# A nanobody against holo-[acyl-carrier-protein] synthase

The target is holo-[acyl-carrier-protein] synthase from Betaproteobacteria: MIYGVGTDIIQIARVQGVMERTNGRFAEKVLGPDELAKYHARKARSEKRGLAFLSTRFAAKEAFSKAIGLGMRWPMTWRAMELMNLPSGEPTPICHGELAAWLAERGLSVRVSVSDEHDFAVAFAIAERAGGAASQPTAL

The starting nanobody, numbered sequentially rather than by an antibody scheme: EVQLVESGGGQVETGGSLRLSCQASGSVDSVQQMAWFRQRPGKEREFVATIYIAFNHPTYGSSVKGRFTISRDNAKSTVYLQMNSLKPEDTAVYYCYALGRGSQSWGQGTQVTVSS

Folding the sequences together gives this model.
């Protein structure tokens, strides 16, 4: 059952502007540790690749936050979700701490798709409430 | 559909250790995440730990962080919960949980009792 949907689009130039104004610290505020490592690897190949990666993850976290119905309110924070890739290339959200607990308690799973083209990054997220035996081990 | 069987529960003294196992069978390739929950006497079921299968990435509840370790043996389709430095408040029924795309499964639970 679809629980919620979210989308976000961002101009990459706006992300670049924030990075310049924050002397690069914006990436550390938005990205979790594993994402930050990938960001630095991408940036080492080119500044453009690093910026595109950061922009897709920023949009992904916004879209994700909307799909779960919280926005950026606790337990949803920028670093509480990391968008990682399966070997297939499929992006998959990895959630930490109280956000992971909050989602698991509700049987929620979220799919995220990201894309960047020229000047924009876009993300789309669908949160699903899982079916199956969730309704039961304990009826009294 | 995925079936989950927990084992390894029992009685142990405060400060002791136990290792829980959860073996998954059936459509195990569909499982993206496995977790442990527990239900303490008179309390609601609470999150203990989870592991994301594709990334072998563990996450813990605050009350168990640093004392419990979740791990996985892919060849055996089994997830473990190593519980160290056990306290009486860890006394609960521990449930294994599996989440796949659009479906979830719960085990029947295994009792852990920590005596003082």
């Amino acid at each position: 059952m679809i629980y919620g949907v979210g989308t976000d689009i961002i101009q990459i130039a706006r992300v670049q502007g924030v990075m310049e104004r924050t002397n690069g610290r914006f990436a550390e505020k938005v990205l979790g540790p594993d994402e930050l490592a990938k960001y630095h690897a991408r940036k080492a190949r080119s500044e453009k690749r690093g910026l595109a990666f950061l922009s897709t993850r920023f949009a992904a976290k916004e879209a994700f936050s909307k799909a779960i119905g919280l926005g950026m309110r606790w337990p949803m924070t920028w670093r509480a979700m990391e968008l990682m890739n399966l070997p297939s290339g499929e992006p998959t959200p990895i959630c930490h701490g109280e956000l992971a607990a909050w989602l698991a308690e509700r049987g929620l799973s979220v799919r995220v798709s990201v894309s960047d083209e020229h000047d924009f990054a876009v993300a789309f997220a669908i949160a699903e409430r899982a079916g199956g035996a969730a309704s039961q081990p304990t009826a009294l | 559909e995925v079936q989950l069987v927990e084992s390894g529960g029992g009685q142990v003294e405060t400060g002791g250790s136990l290792r829980l196992s959860c073996q998954a069978s059936g459509s195990v390739d569909s499982v993206q995440q496995m977790a442990w929950f527990r239900q303490r006497p008179g309390k609601e079921r609470e999150f203990v730990a989870t592991i994301y299968i594709a990334f072998n990435h563990p996450t813990y509840g605050s009350s168990v962080k640093g004392r419990f370790t979740i791990s996985r043996d892919n060849a055996k389709s089994t997830v473990y919960l190593q519980m160290n430095s056990l306290k009486p408040e860890d006394t609960a029924v521990y449930y294994c949980y599996a989440l796949g795309r659009g479906s979830q499964s719960w085990g029947q639970g295994t009792q852990v009792t920590v005596s003082s």

Every structure and binding effect described here is a computational prediction, not a measurement.

## CDR2 and the target strands

Round 1 mutates the binder with Y52F and F55W, and this form is predicted to grip the target far less tightly. F52 still lies against target I94 but has no hydroxyl to bond with the backbone of C95. W55 keeps target M84, N85 and I94 while giving up L86 and T92. The pose shifts, perhaps to accommodate the larger ring.

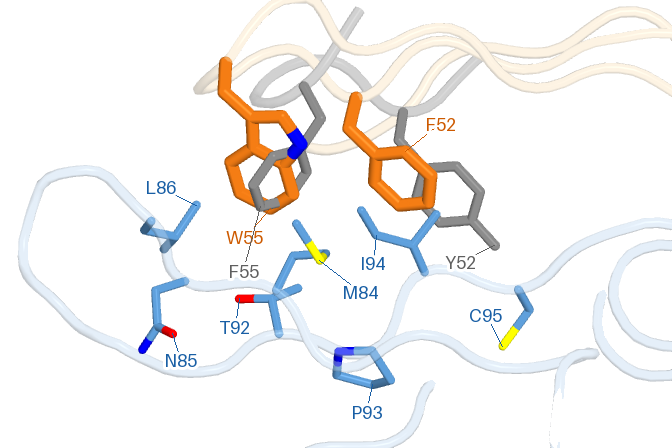
Y52F and F55W near target L86, I94 and C95, with old side chains in gray, new ones in orange and target residues in blue. Throughout, dashed lines are the polar contacts of just the one model drawn; the description keeps to bonds found in a majority of the models.

Provided round 2's Y52N and A54S are present, the binder's predicted hold loosens. N52 also touches target I94 without bonding to C95, and position 54 only grazes target L86 either way. Losing the tyrosine is a plausible cause, though it is not tested alone.

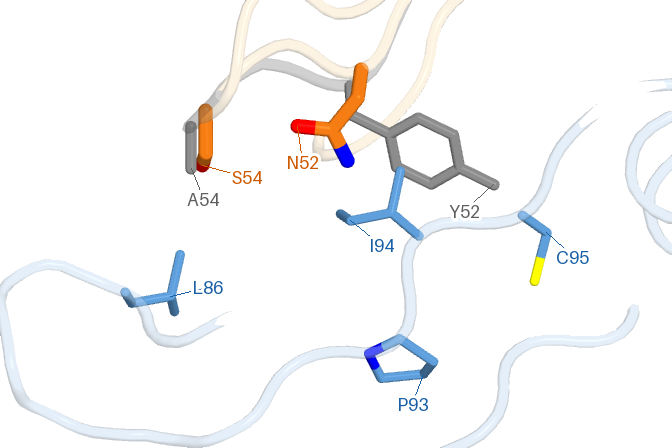
Y52N and A54S beside target L86, I94 and C95.

If we introduce I53L and F55V in round 3, we see tighter predicted binding. Position 53 has no stable contact before or after. F55 spreads across target M84, N85, L86, T92 and I94, whereas valine touches only I94. Hydrogen bonds rearrange too: the binder gives up those to the backbones of target C95 and G131, but its Q32 reaches the V110 backbone, and its R101 and G102 backbones bond to S109. The smaller side chain may let the loops settle differently. This design becomes the parent.

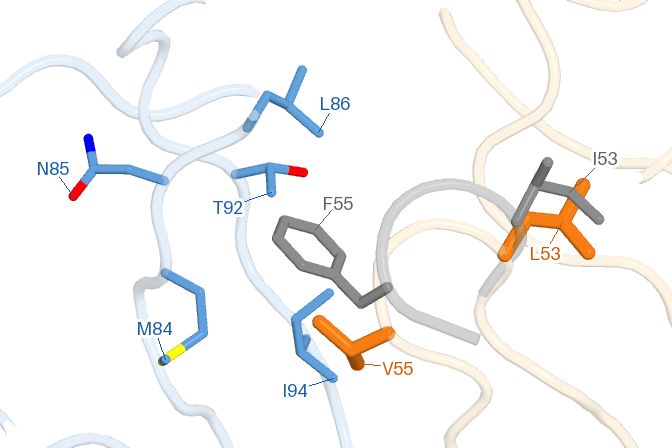
I53L and F55V, with target M84, L86, T92 and I94.

## Across the three CDRs

Once round 4 introduces Q104N in CDR3, the nanobody is predicted to be a tighter binder. Both amides rest against target A130, so the contacts do not explain why the shorter one does better. N104 joins the parent.

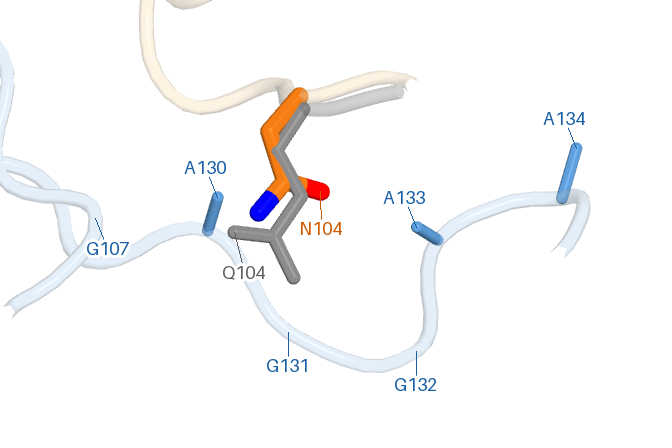
Q104N beside target A130 and G131.

Round 5 puts T59A and Y97R in the binder: likely a much poorer binder than the parent, by prediction. T59 nestles against target G97 and hydrogen-bonds to its backbone, which alanine's methyl group cannot do. R97 replaces aromatic packing on the target's helical A104 with a bond to that residue's backbone. The pose shifts, and either mutation could be responsible.

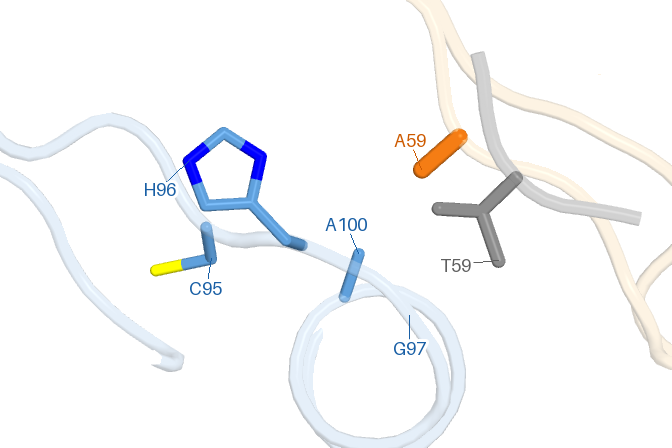
T59A near target H96, G97 and A100.

Round 6 tries V55F alone, and this form is predicted to grip far less tightly. Phenylalanine regains its broad patch from target M84 to I94, but binder Q32 loses target V110, T50 loses A100, and Y52 loses C95. This reversal isolates position 55: valine is favored here, probably because a large ring gains local contact at the expense of fit elsewhere.

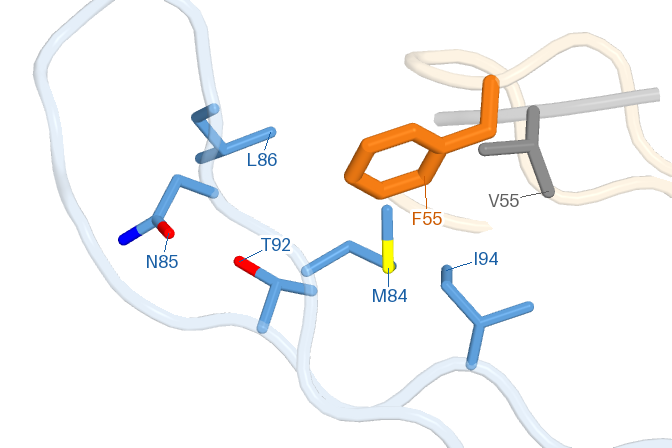
V55F against target M84, N85, L86, T92 and I94.

With round 7's Q33W and H57T present, the modelled hold loosens sharply. In the parent, CDR1's Q33 skims the target helix at A100, L103 and A104, while H57 packs and hydrogen-bonds with target H96. The variant adopts a different pose, with W33 on target V5, F124, A125 and I126 and bonded to S113, and T57 on I2. Tryptophan may simply not fit beside the helix.

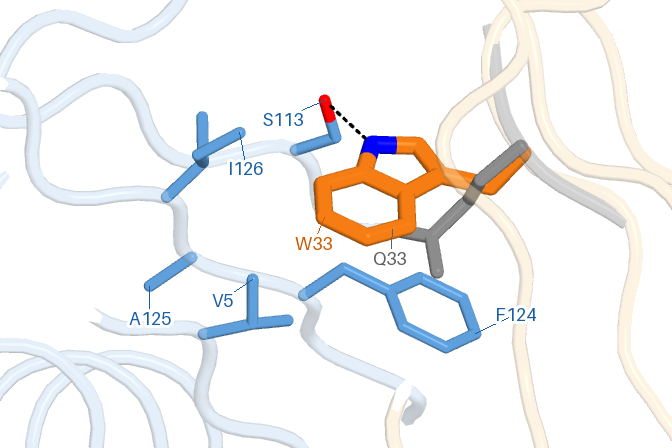
Q33W near target V5, S113 and F124 to I126, with the old binder laid onto the new pose.

If we introduce N56G and H57S in round 8, the prediction is tighter binding. Position 56 makes no lasting contact in either form. Serine keeps the hydrogen bond to target H96 without histidine's packing, suggesting that a small polar group suffices. Glycine may also help the loop turn, but the two effects cannot be separated. Both mutations are carried forward.

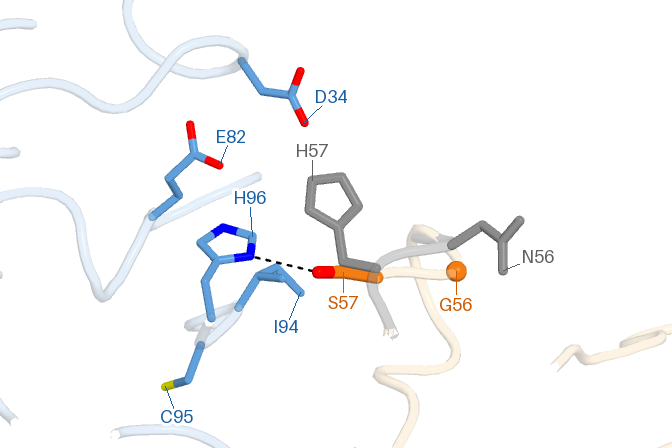
N56G and H57S near target I94, C95 and H96.

## Around the target helix and its flanking loops

Once round 9 adds L99F and S103R, the nanobody becomes a much weaker binder in the model. Its L99 lies on target G107 and S109, whereas F99 contacts A104 instead. Position 103 only brushes target A130 either way. Binder Q32 and T59 lose their bonds to the target backbone, although Y52 regains one. The ring may be too bulky for leucine's place.

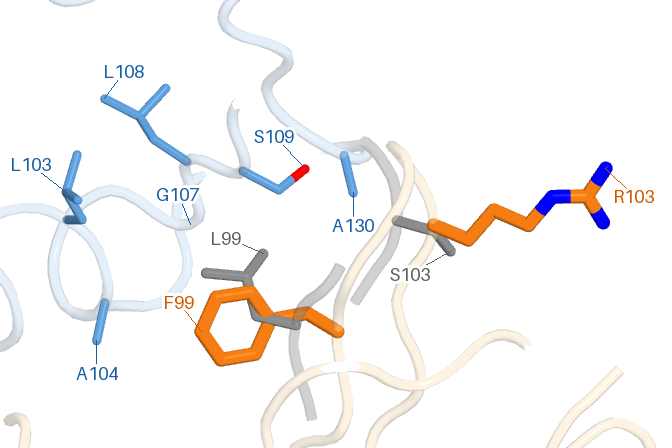
L99F and S103R near target A104, G107, S109 and A130.

Round 10 pairs Q33I with L99W: a far poorer predicted binder than the parent. No reliable pose emerges, so there are no new contacts to read. Crowding where binder L99 meets target G107 and S109 is possible, as is a poor fit for branched isoleucine by the helix.

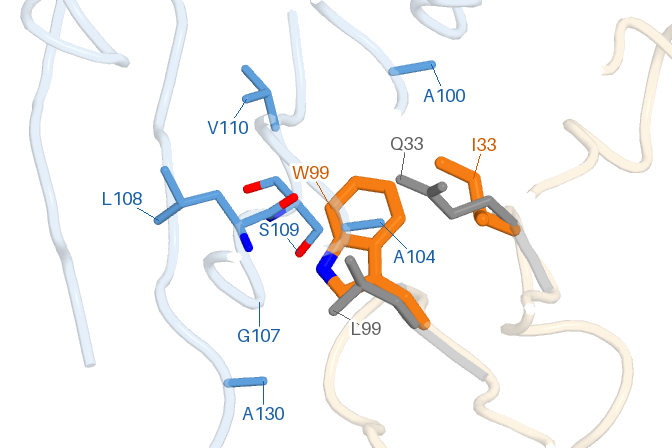
Q33I and L99W laid onto the parent's pose, near target A100, A104, G107 and S109.

The T59Y and L99S form, in round 11, is predicted to grip about as tightly as the parent. Y59 loses threonine's bond to the target G97 backbone but packs along G97, E98 and A101 and hydrogen-bonds to E98. S99 gives up leucine's packing and only grazes target L108. Elsewhere, binder Q33 and N104 gain bonds to the target backbone, while R101 loses its bond to S109. Gains and losses may cancel, and the parent stays.

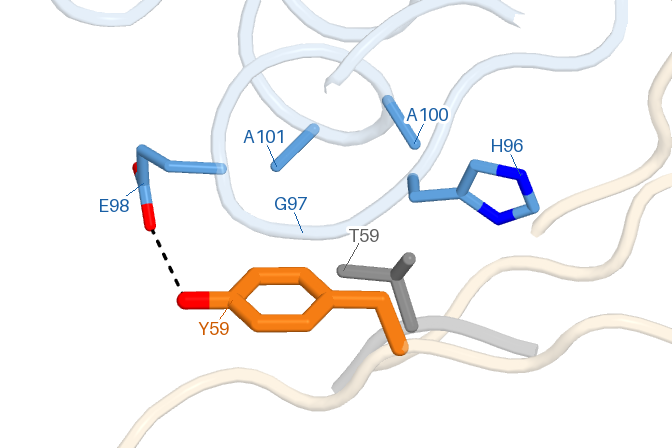
T59Y beside target G97, E98 and A101.

Provided round 12's Y52W and T59I are present, the predicted hold loosens greatly, leaving no trustworthy pose. In the parent, Y52 fits against target I94, C95 and A100, where tryptophan may be too wide. Isoleucine lacks the hydroxyl that T59 offers to the target G97 backbone.

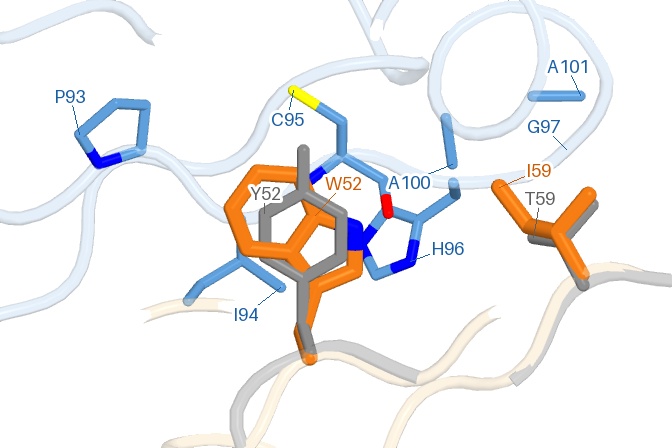
Y52W and T59I laid onto the parent's pose, near target I94, C95, G97 and A100.

If we introduce Q33W and N104D in round 13, we see far looser predicted binding and, again, no dependable pose. In the current parent, N104 touches target A130 and hydrogen-bonds to S135. Aspartate would put a charge there, while tryptophan may crowd the helix, as suspected in round 7.

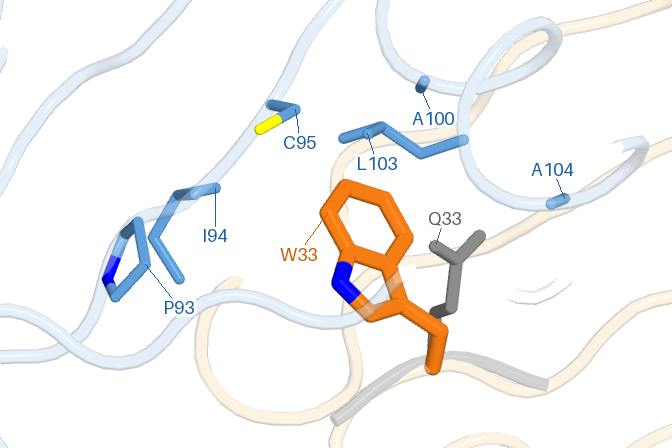
Q33W laid onto the parent's pose, near target A100, L103 and A104.

## The CDR3 turn

Once round 14 introduces G100H, the nanobody is a much weaker predicted binder. Glycine sits just within reach of target S109, while histidine finds no stable partner. Binder R101 loses its backbone bond to S109, and Q32 its bond to V110. The turn probably relies on glycine's flexibility or small size.

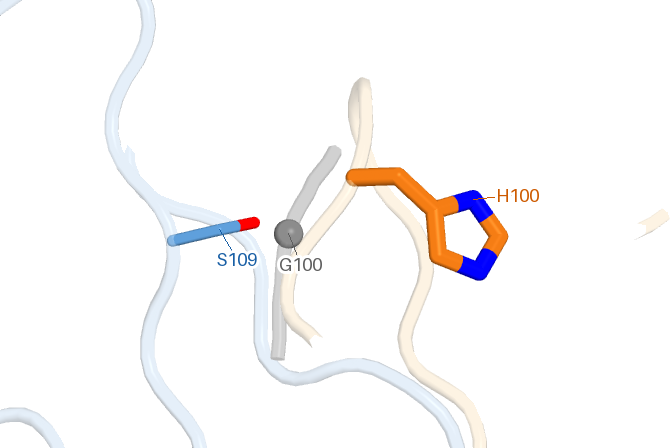
G100H beside target S109.

Round 15 places G102T in the binder: likely much poorer than the parent, according to the model. Glycine's backbone bonds to target S109, whereas threonine only brushes A130 and G131. Binder R101 loses its salt bridge to target E90 and packs against the like-charged R111, and Q32 again lets go of V110. A branched side chain plausibly distorts the turn.

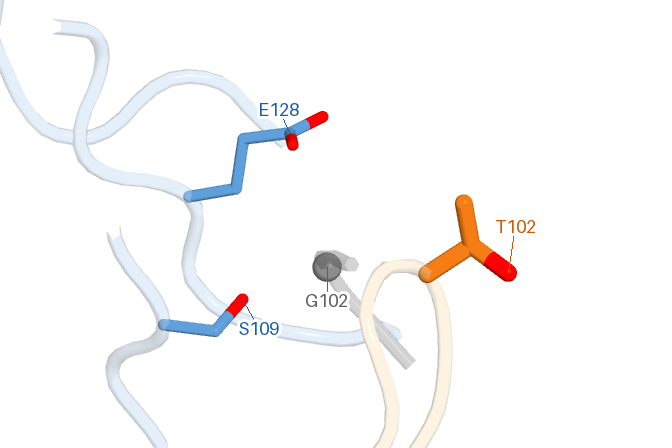
G102T near target S109 and E128.

The S103W form, in round 16, is predicted to grip less tightly. Despite its size, tryptophan makes no more than serine's glancing contact with target A130. Binder L99 and R101 lose target S109, and Q32 loses V110. New bonds from binder Y97 to target A104 and from G100 to S109 apparently do not compensate.

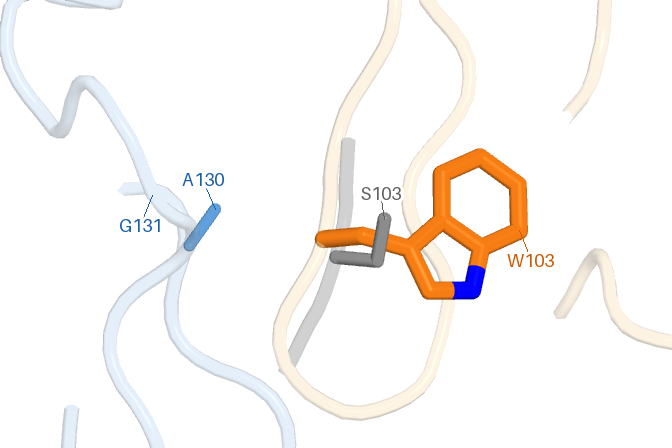
S103W beside target A130 and G131.

## The whole interface

The best design is the round 8 parent, carrying I53L, F55V, N56G, H57S and Q104N. It has a confidently modelled interface and is predicted to bind far better than the start.

Its sequence: EVQLVESGGGQVETGGSLRLSCQASGSVDSVQQMAWFRQRPGKEREFVATIYLAVGSPTYGSSVKGRFTISRDNAKSTVYLQMNSLKPEDTAVYYCYALGRGSNSWGQGTQVTVSS

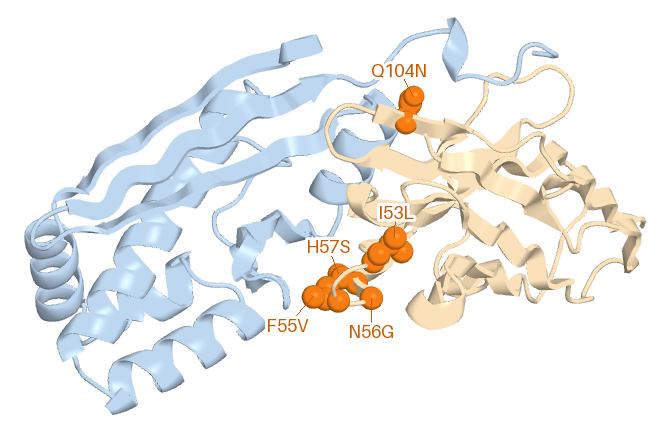
The final complex, with the target in pale blue, the binder in pale orange and side chains that differ from the start as orange spheres.

Along the target's I94 to G97 stretch, the predictions favor tyrosine at binder position 52 and compact, hydrophobic valine at 55. They also favor a small hydrogen-bonding residue at 57, alongside G56, and a hydroxyl-bearing one at 59. The binder's framework F37 and F47, never varied, cover the target helix, while Y95 and W106 meet target P137.

Around target S109, the predictions favor glycines at binder positions 100 and 102, a small residue at 103 and asparagine at 104. This arrangement preserves the backbone bonds to S109, binder Q32's bond to V110 and R101's salt bridge to E90. Leucine suits position 99, though serine is tolerated together with Y59.

The main thing to avoid is misplaced bulk. Aromatic rings at binder positions 55, 100 and 103 lower predicted binding on their own. Those at 33 and 99, like tryptophan at 52, appear only in paired mutations that fare badly.